# Fitting a nanobody to helices and a loop

Binding a patch of helices and loop poses a mixed chemical problem. Charged side chains need water or polar partners, small nonpolar residues offer little to grip, and exposed backbone forms hydrogen bonds only at the right distance and angle. The site here, on S-adenosylmethionine tRNA ribosyltransferase from Burkholderiales, presented all three.

Target sequence: MTPGRKPGAQPVADSTIEECLFGLLAQRCEGATVCPSDVARALVADADRWRALMPQVRQVAQRLAQDKRLRVTRKGVPVDATSRGGPIRLGRPDKS

Starting nanobody: QVQLVESGGALVQPGGSLRLSCAASGFTVRYTAMRWYRQAPGKEREWVAGIGAVGGGTSYEDSVKGRFTISRDDARNTVYLQMNSLKPEDTAVYYCAAPALGRGGDPYGYLYWGQGTQVTVSS

A model of the two together, with the target as the first chain:
């Protein structure tokens, strides 16, 4: 059961986060990255409420990284998208 | 390069309606939160309405709820603001805005702005 679906709330599906993430990357040149806040800001209409989406964005990013569909780095080093330790970057997987 | 061009601002009487347009280029509005802001003379620029990327929904400042509607046409890469029941306090320059990508660690990021379009509501 997915908790948190209430009347009047506008939850964002994991598939919507995934589509938005890859849509943002597709607009960028090869090798470019985005951060989780770019995805959250793109999805949340209210400029003051996007931070609440950050944990879900990181969870989706980690699932995509485990599936080798996304590269997640911190200071250029691969990391778990949900780990503490500062800002992360989300990019296309390496070809090598 | 990113460009936002607002249009549709006009002089209208109280109770009137206007539709503003924001034509975007250099990115796809489908995957971008698009926002309208306004700035009245002598006041800070304030958020009015937003539309998230596809599936992300809409949101409005309380003073415009029920009167303004934000929408998007992905085929034309354009965002609209339908303004009904206009009041003199809605008089402002209206700006379209989109978030700039690529600024990790910055909780607010930077916004790209259009040039603005003037809306004047007076009898």

Every structure and outcome below came from computation, and none was checked by experiment. Numbering runs sequentially along each chain, not by an antibody scheme.

In the starting model, the binder's first two recognition loops, CDR1 and CDR2, met the target at Glu19, Gly23, Gln27 and the stretch from Arg41 to Ala47. CDR3 reached target residues including Asp38 and Arg41. Each candidate was built from and compared with the baseline, the best design up to that point.

## Thr32→Tyr, Ala53→Tyr and Ser59→Asn

Binder Thr32 grazed target Gln27 and Ala42, while binder Ser59 rested on target Ala45 and Asp46. Binder Ala53 shared a backbone hydrogen bond with target Ala42 and lay against Leu43. Given these three mutations, the model expected greatly diminished binding.

No reliable bound arrangement emerged. Two new rings may have crowded the interface, but no single mutation could be blamed.

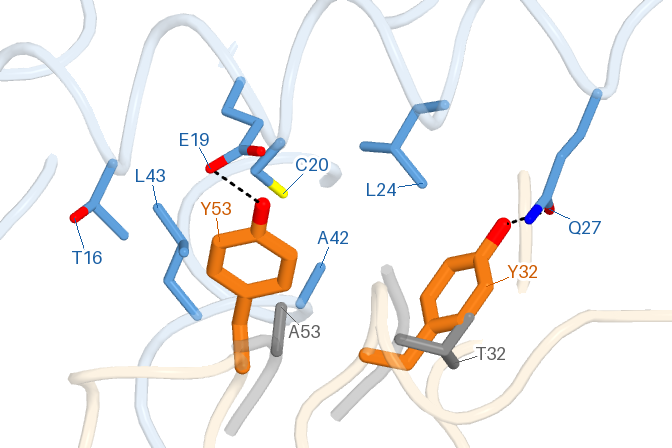
Ala53→Tyr and Thr32→Tyr (old side chains gray, new ones orange), with target residues in blue, including Gln27, Ala42 and Leu43. The close-ups each come from a single predicted structure, whose polar contacts are dashed; a bond that most other predictions lack is treated as absent in the text.

## Ala53→Thr

This mutation put a branched side chain on the CDR2 alanine that met target Ala42 and Leu43. The variant was predicted to be a weaker binder than the baseline.

The model could not place it with confidence. Where two backbones approach closely enough to hydrogen-bond, even threonine may be too bulky.

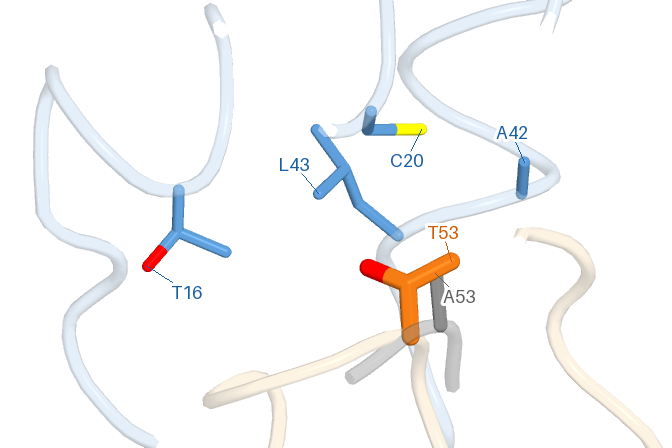
Ala53→Thr beside target Thr16, Cys20, Ala42 and Leu43.

## Tyr108→Trp

In CDR3, Tyr108 hydrogen-bonded through its backbone to target Arg41. Following the mutation to tryptophan, predicted binding was essentially unaltered.

Trp108 made no lasting target contact, which suggested that the original bond was dispensable. The baseline kept its tyrosine.

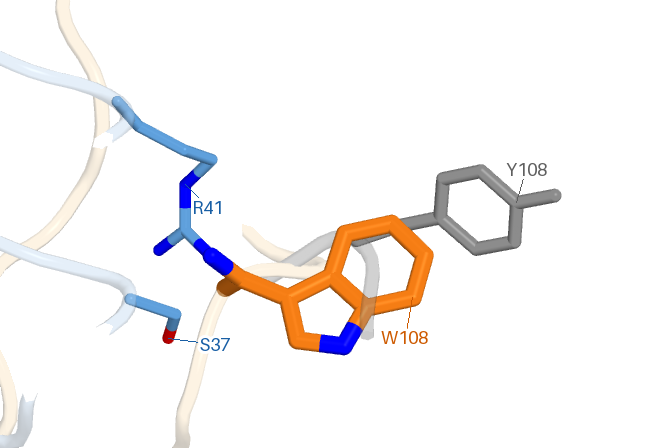
Tyr108→Trp near target Ser37 and Arg41, with the old binder laid onto the new pose.

## Tyr31→Phe, Gly50→Arg and Gly105→Leu

Binder Tyr31 lay across target Glu19 and Gly23. Of the two binder glycines, Gly50 brushed target Ala45 and Gly105 had no regular partner. Taken together, these mutations were expected to make the nanobody bind far less tightly than the baseline.

The pose was too uncertain for contacts to explain the loss, and the three effects could not be separated.

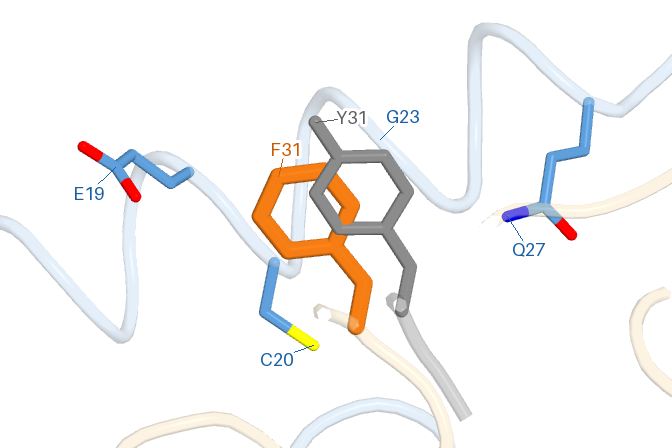
Tyr31→Phe with target Glu19, Cys20, Gly23 and Gln27.

## Tyr31→Arg

Here a flexible, positively charged side chain replaced the binder's ring over target Glu19 and Gly23. The mutation was worth a look because it impaired predicted binding despite the nearby negative charge.

No convincing pose was found. A glycine leaves a flat opening on a helix, which an aromatic ring probably covers better than arginine does.

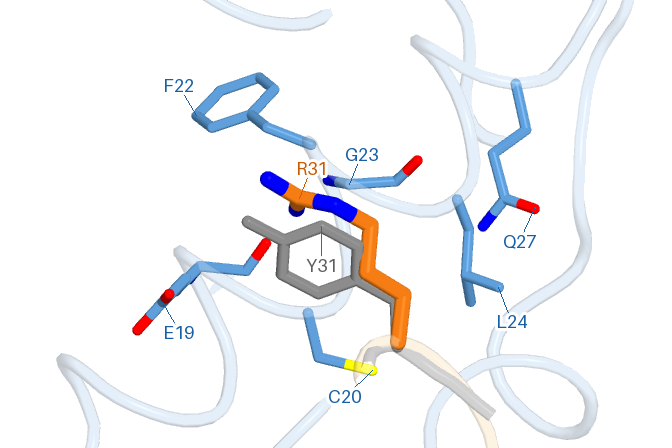
Tyr31→Arg laid onto the earlier design's pose, near target residues including Glu19, Phe22 and Gly23.

## Gly50→Trp

Binder Gly50, in marginal contact with target Ala45, received the largest side chain available. Given this mutation, the model expected roughly unchanged binding.

Trp50 settled against target Val44 and Ala45, and the pose shifted. Binder Ala33 lost its backbone bond with target Ala42, binder Arg35 left target Ala47, and binder Ala53 traded packing against target Leu43 for Ala42. Gains and losses apparently cancelled, and the mutation was not kept.

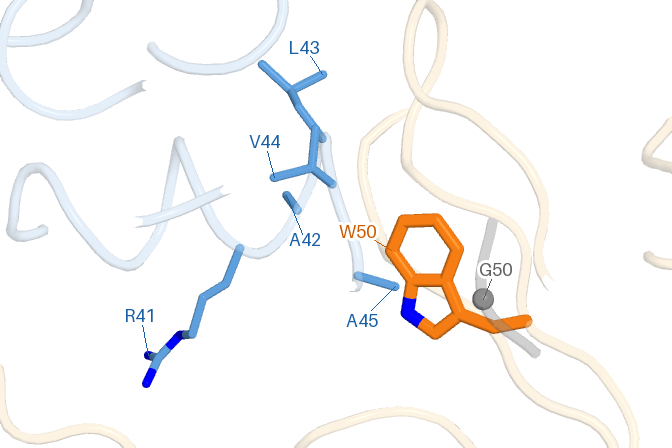
Gly50→Trp beside the target stretch from Arg41 to Ala45.

## Gly50→Glu

The same binder glycine, at the edge of target Ala45, next took a negative charge. This variant was a weaker predicted binder than the baseline.

Its placement was unresolved. Since tryptophan had been tolerated, size alone was an unlikely cause. A carboxylate may have been poorly suited to a nonpolar patch near target Asp46.

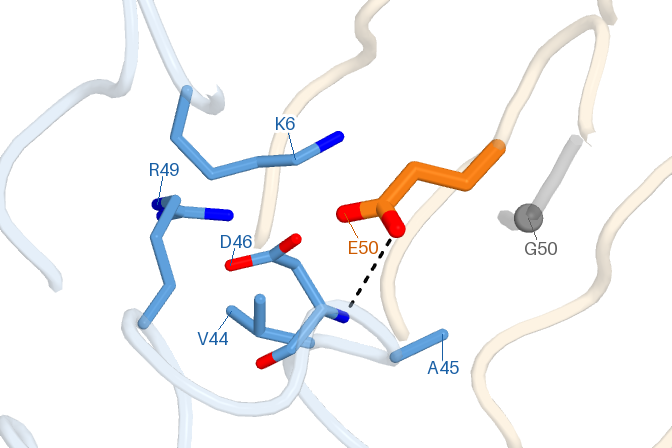
Gly50→Glu with target Lys6, Val44, Ala45, Asp46 and Arg49.

## Tyr108→Glu

This mutation introduced an acid where the binder's backbone had bonded to target Arg41. Following the change, modelled binding stayed about the same.

Glu108 formed no salt bridge or other persistent contact, although binder Ala53 and Val54 gained packing against target Ala42 and Glu19, respectively. Position 108 again seemed to matter little, and the starting design remained the baseline.

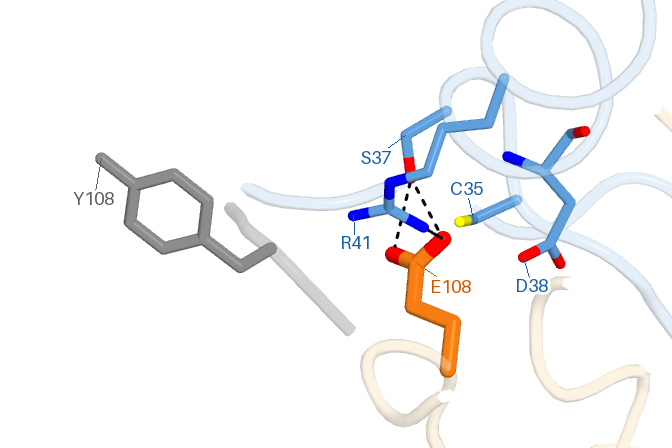
Tyr108→Glu near target Cys35, Ser37, Asp38 and Arg41, with the old binder laid onto the new pose.

## Ala53→Leu

Leucine added nonpolar bulk where binder Ala53 met target Ala42 and Leu43. Taken alone, it was predicted to make binding much weaker than the baseline's.

The model found no dependable pose. Threonine, leucine and, in combination, tyrosine had all fared poorly here, pointing to a shortage of space.

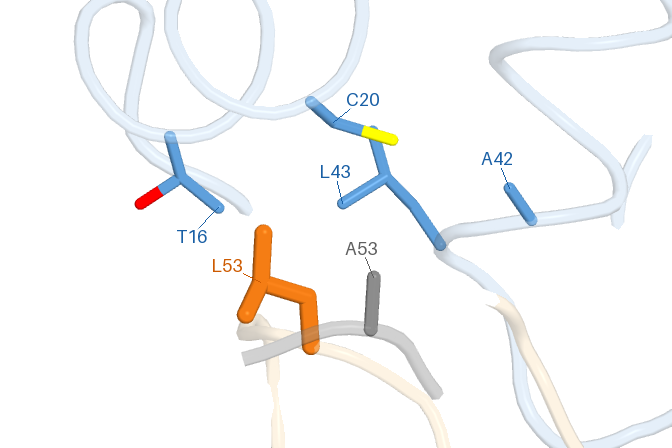
Ala53→Leu laid onto the earlier design's pose, with target Thr16, Cys20, Ala42 and Leu43.

## Tyr31→Phe

This candidate removed only the hydroxyl from the binder's ring over target Glu19 and Gly23. The mutation deserved attention because it improved predicted binding, and it entered the baseline.

Phe31 kept both contacts. Binder Arg35 gained a hydrogen bond to the backbone of target Ala45, while binder Ser59 lost its hold on target Ala45 and Asp46. The ring was probably the useful part, with the hydroxyl costly to shield from water. The earlier triple containing this mutation had therefore likely suffered from its other changes.

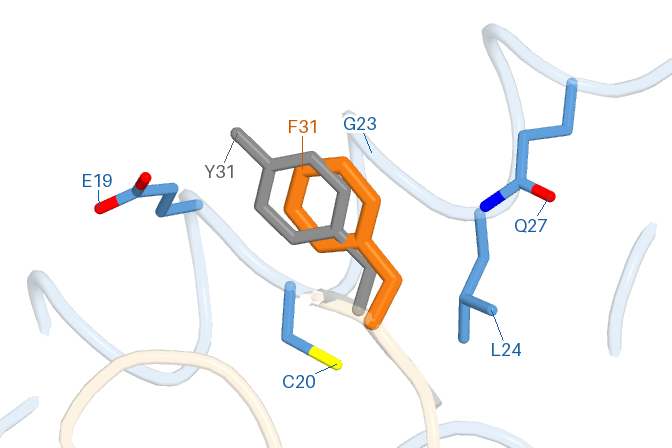
Tyr31→Phe against target Glu19, Cys20, Gly23, Leu24 and Gln27.

## Gly50→Asn, Val54→Ser and Asp106→Gln

In the new baseline, binder Gly50 skimmed target Ala45, and binder Val54 nestled against target Thr16, Glu19 and Cys20. Binder Asp106 had no stable contact. Given all three mutations, the model expected diminished binding.

Asn50 packed against target Ala45 and hydrogen-bonded to its backbone, Ser54 only brushed target Thr16 and Leu43, and Gln106 stayed free. The pose shifted, giving CDR3 new contacts with target Gln27, Arg28 and Ala42 but detaching binder Arg35 from target Val44, Ala45 and Ala47. Losing that grip and the valine's packing may have outweighed the gains.

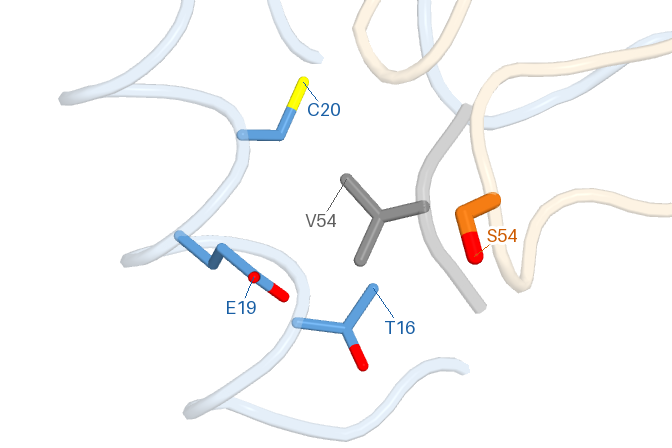
Val54→Ser beside target Thr16, Glu19 and Cys20.

## Gly105→Gln

Gly105 in CDR3 lay just within reach of target Arg41. Following its mutation to glutamine, computed binding was reduced.

Gln105 found no consistent partner, although binder Ala100 gained a backbone hydrogen bond to target Arg41. These contacts did not explain the decline. The loop may have needed glycine's flexibility.

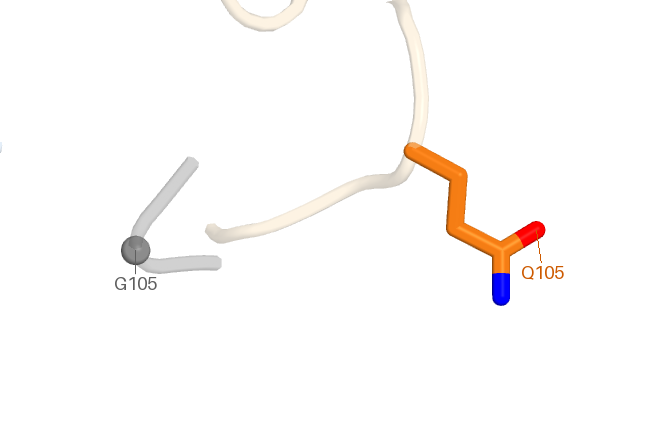
Gly105→Gln with the old binder laid onto the new pose and no target residue close enough to draw.

## Phe31→Gln

A polar amide replaced the binder's ring on target Glu19 and Gly23. The variant was predicted to be a far weaker binder than the baseline.

It could not be positioned reliably. As with arginine, the likely cost was the loss of a flat aromatic face against the helix.

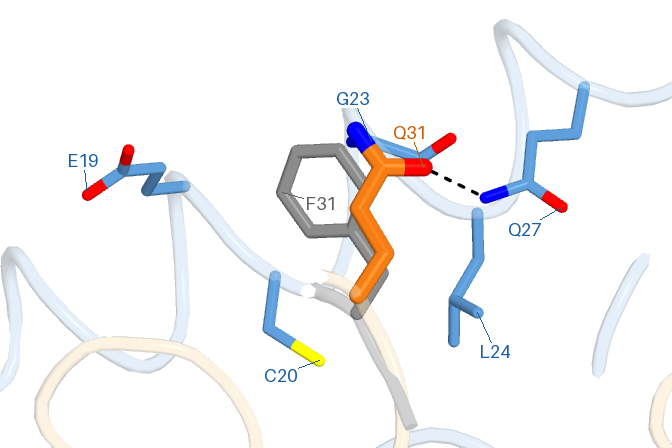
Phe31→Gln with target Glu19, Cys20, Gly23, Leu24 and Gln27.

## Gly55→Val

Gly55 in CDR2 made only glancing contact with target Thr16. Taken alone, the valine variant might well bind more tightly than the baseline, according to the model, and it was carried forward.

Val55 still touched Thr16 only lightly, while binder Leu101 gained packing against target Arg28. Valine may have steadied CDR2, but the local contacts offered no clear explanation.

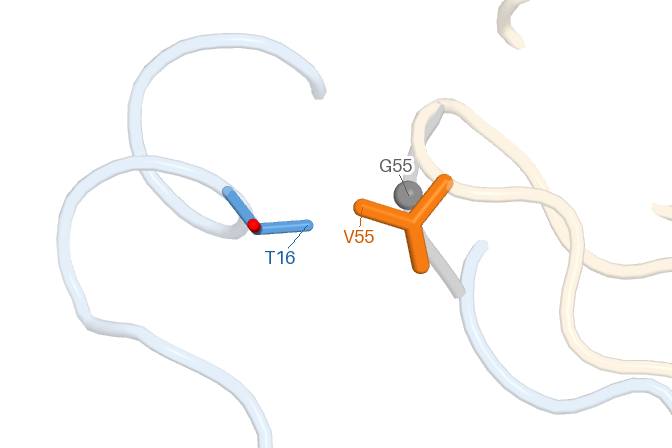
Gly55→Val beside target Thr16.

## Arg35→Phe, Gly102→Asn and Pro107→Gln

Binder Arg35 hydrogen-bonded to the target backbone at Val44 and Ala45 and leaned on Ala47. Binder Gly102 bonded through its backbone to target Asp38, and binder Pro107 grazed target Arg41. The combination was notable because it improved predicted binding, and it became the baseline.

Phe35 lay against target Ala45 and Ala47. Asn102 kept the backbone bond and added contact with target Cys35, while Gln107 had no steady partner. Framework Trp47 also regained contact with target Asp46. Covering two alanines with a ring may have repaid the lost hydrogen bonds, though none of these mutations was tried alone.

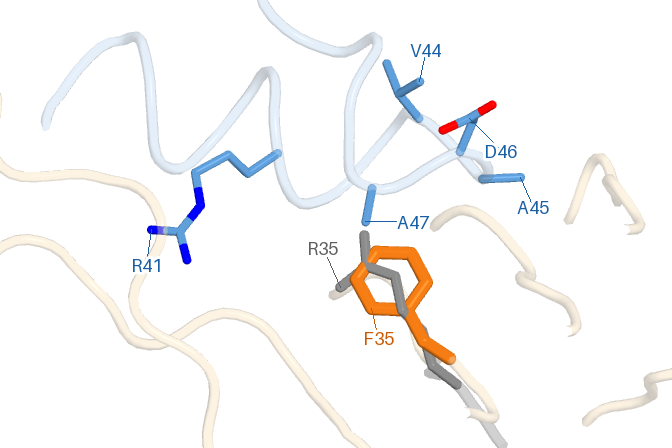
Arg35→Phe with target Arg41, Val44, Ala45, Asp46 and Ala47.

## Thr28→Ser, Pro99→Leu and Gly105→Asn

Binder Thr28 bonded through its backbone to target Gln27, binder Pro99 rested against target Arg41, and binder Gly105 had no lasting contact. Given these mutations, the model expected sharply diminished binding.

Ser28 and Leu99 kept those contacts and Asn105 made none, but the pose moved. The backbone bond from binder Ala33 to target Ala42 disappeared, as did packing by binder Phe35 and Trp47 on target Ala47 and Asp46. New contacts with target Leu24 and Leu43 apparently fell short. Replacing both a proline and a glycine may have reshaped CDR3.

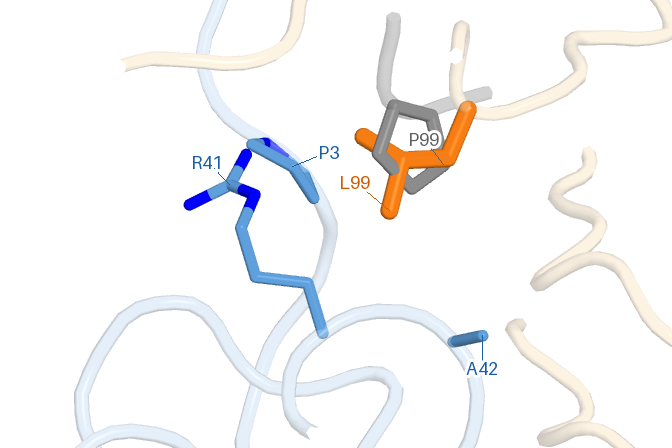
Pro99→Leu near target Pro3, Arg41 and Ala42.

## The resulting design

The best design carried Tyr31→Phe, Arg35→Phe, Gly55→Val, Gly102→Asn and Pro107→Gln. It had a confidently modelled interface and was predicted to bind far better than the start.

Final sequence: QVQLVESGGALVQPGGSLRLSCAASGFTVRFTAMFWYRQAPGKEREWVAGIGAVVGGTSYEDSVKGRFTISRDDARNTVYLQMNSLKPEDTAVYYCAAPALNRGGDQYGYLYWGQGTQVTVSS

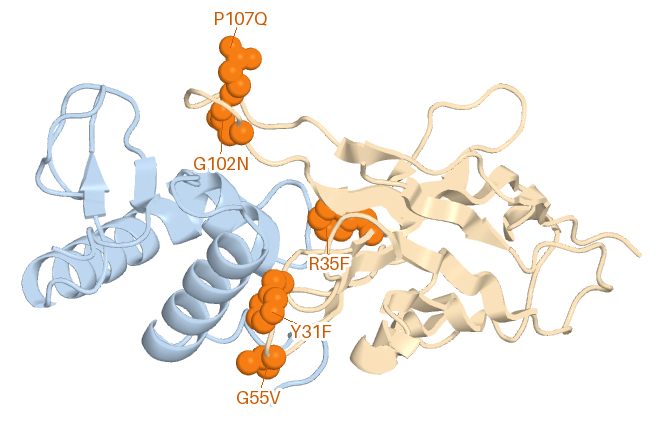
The whole final complex, with the target pale blue, the binder pale orange and side chains that differ from the start as orange spheres.

## What this target wants from a binder

The predictions favored an aromatic ring at binder position 31, preferably phenylalanine, over target Glu19 and Gly23. They also favored a small residue at position 53, where alanine joined binder Ala33 in backbone bonding to target Ala42. Binder Val54 and Val55 supplied compact nonpolar contact around target Thr16, and binder Arg30, never varied, formed a salt bridge with target Glu19.

Binder Phe35 and Trp47 covered the target loop from Ala45 to Ala47, while CDR3 held target Asp38 and Arg41 through packing and backbone hydrogen bonds. Support for Phe35 and Asn102 came only as a package with Gln107. Binder position 108 tolerated very different side chains.

In the binder, the predictions argued against arginine or glutamine at 31, added bulk at 53, glutamate at 50 and replacing Gly105. New contacts brought no predicted benefit when they came with a shifted pose that gave up existing ones along target Ala42 to Ala47.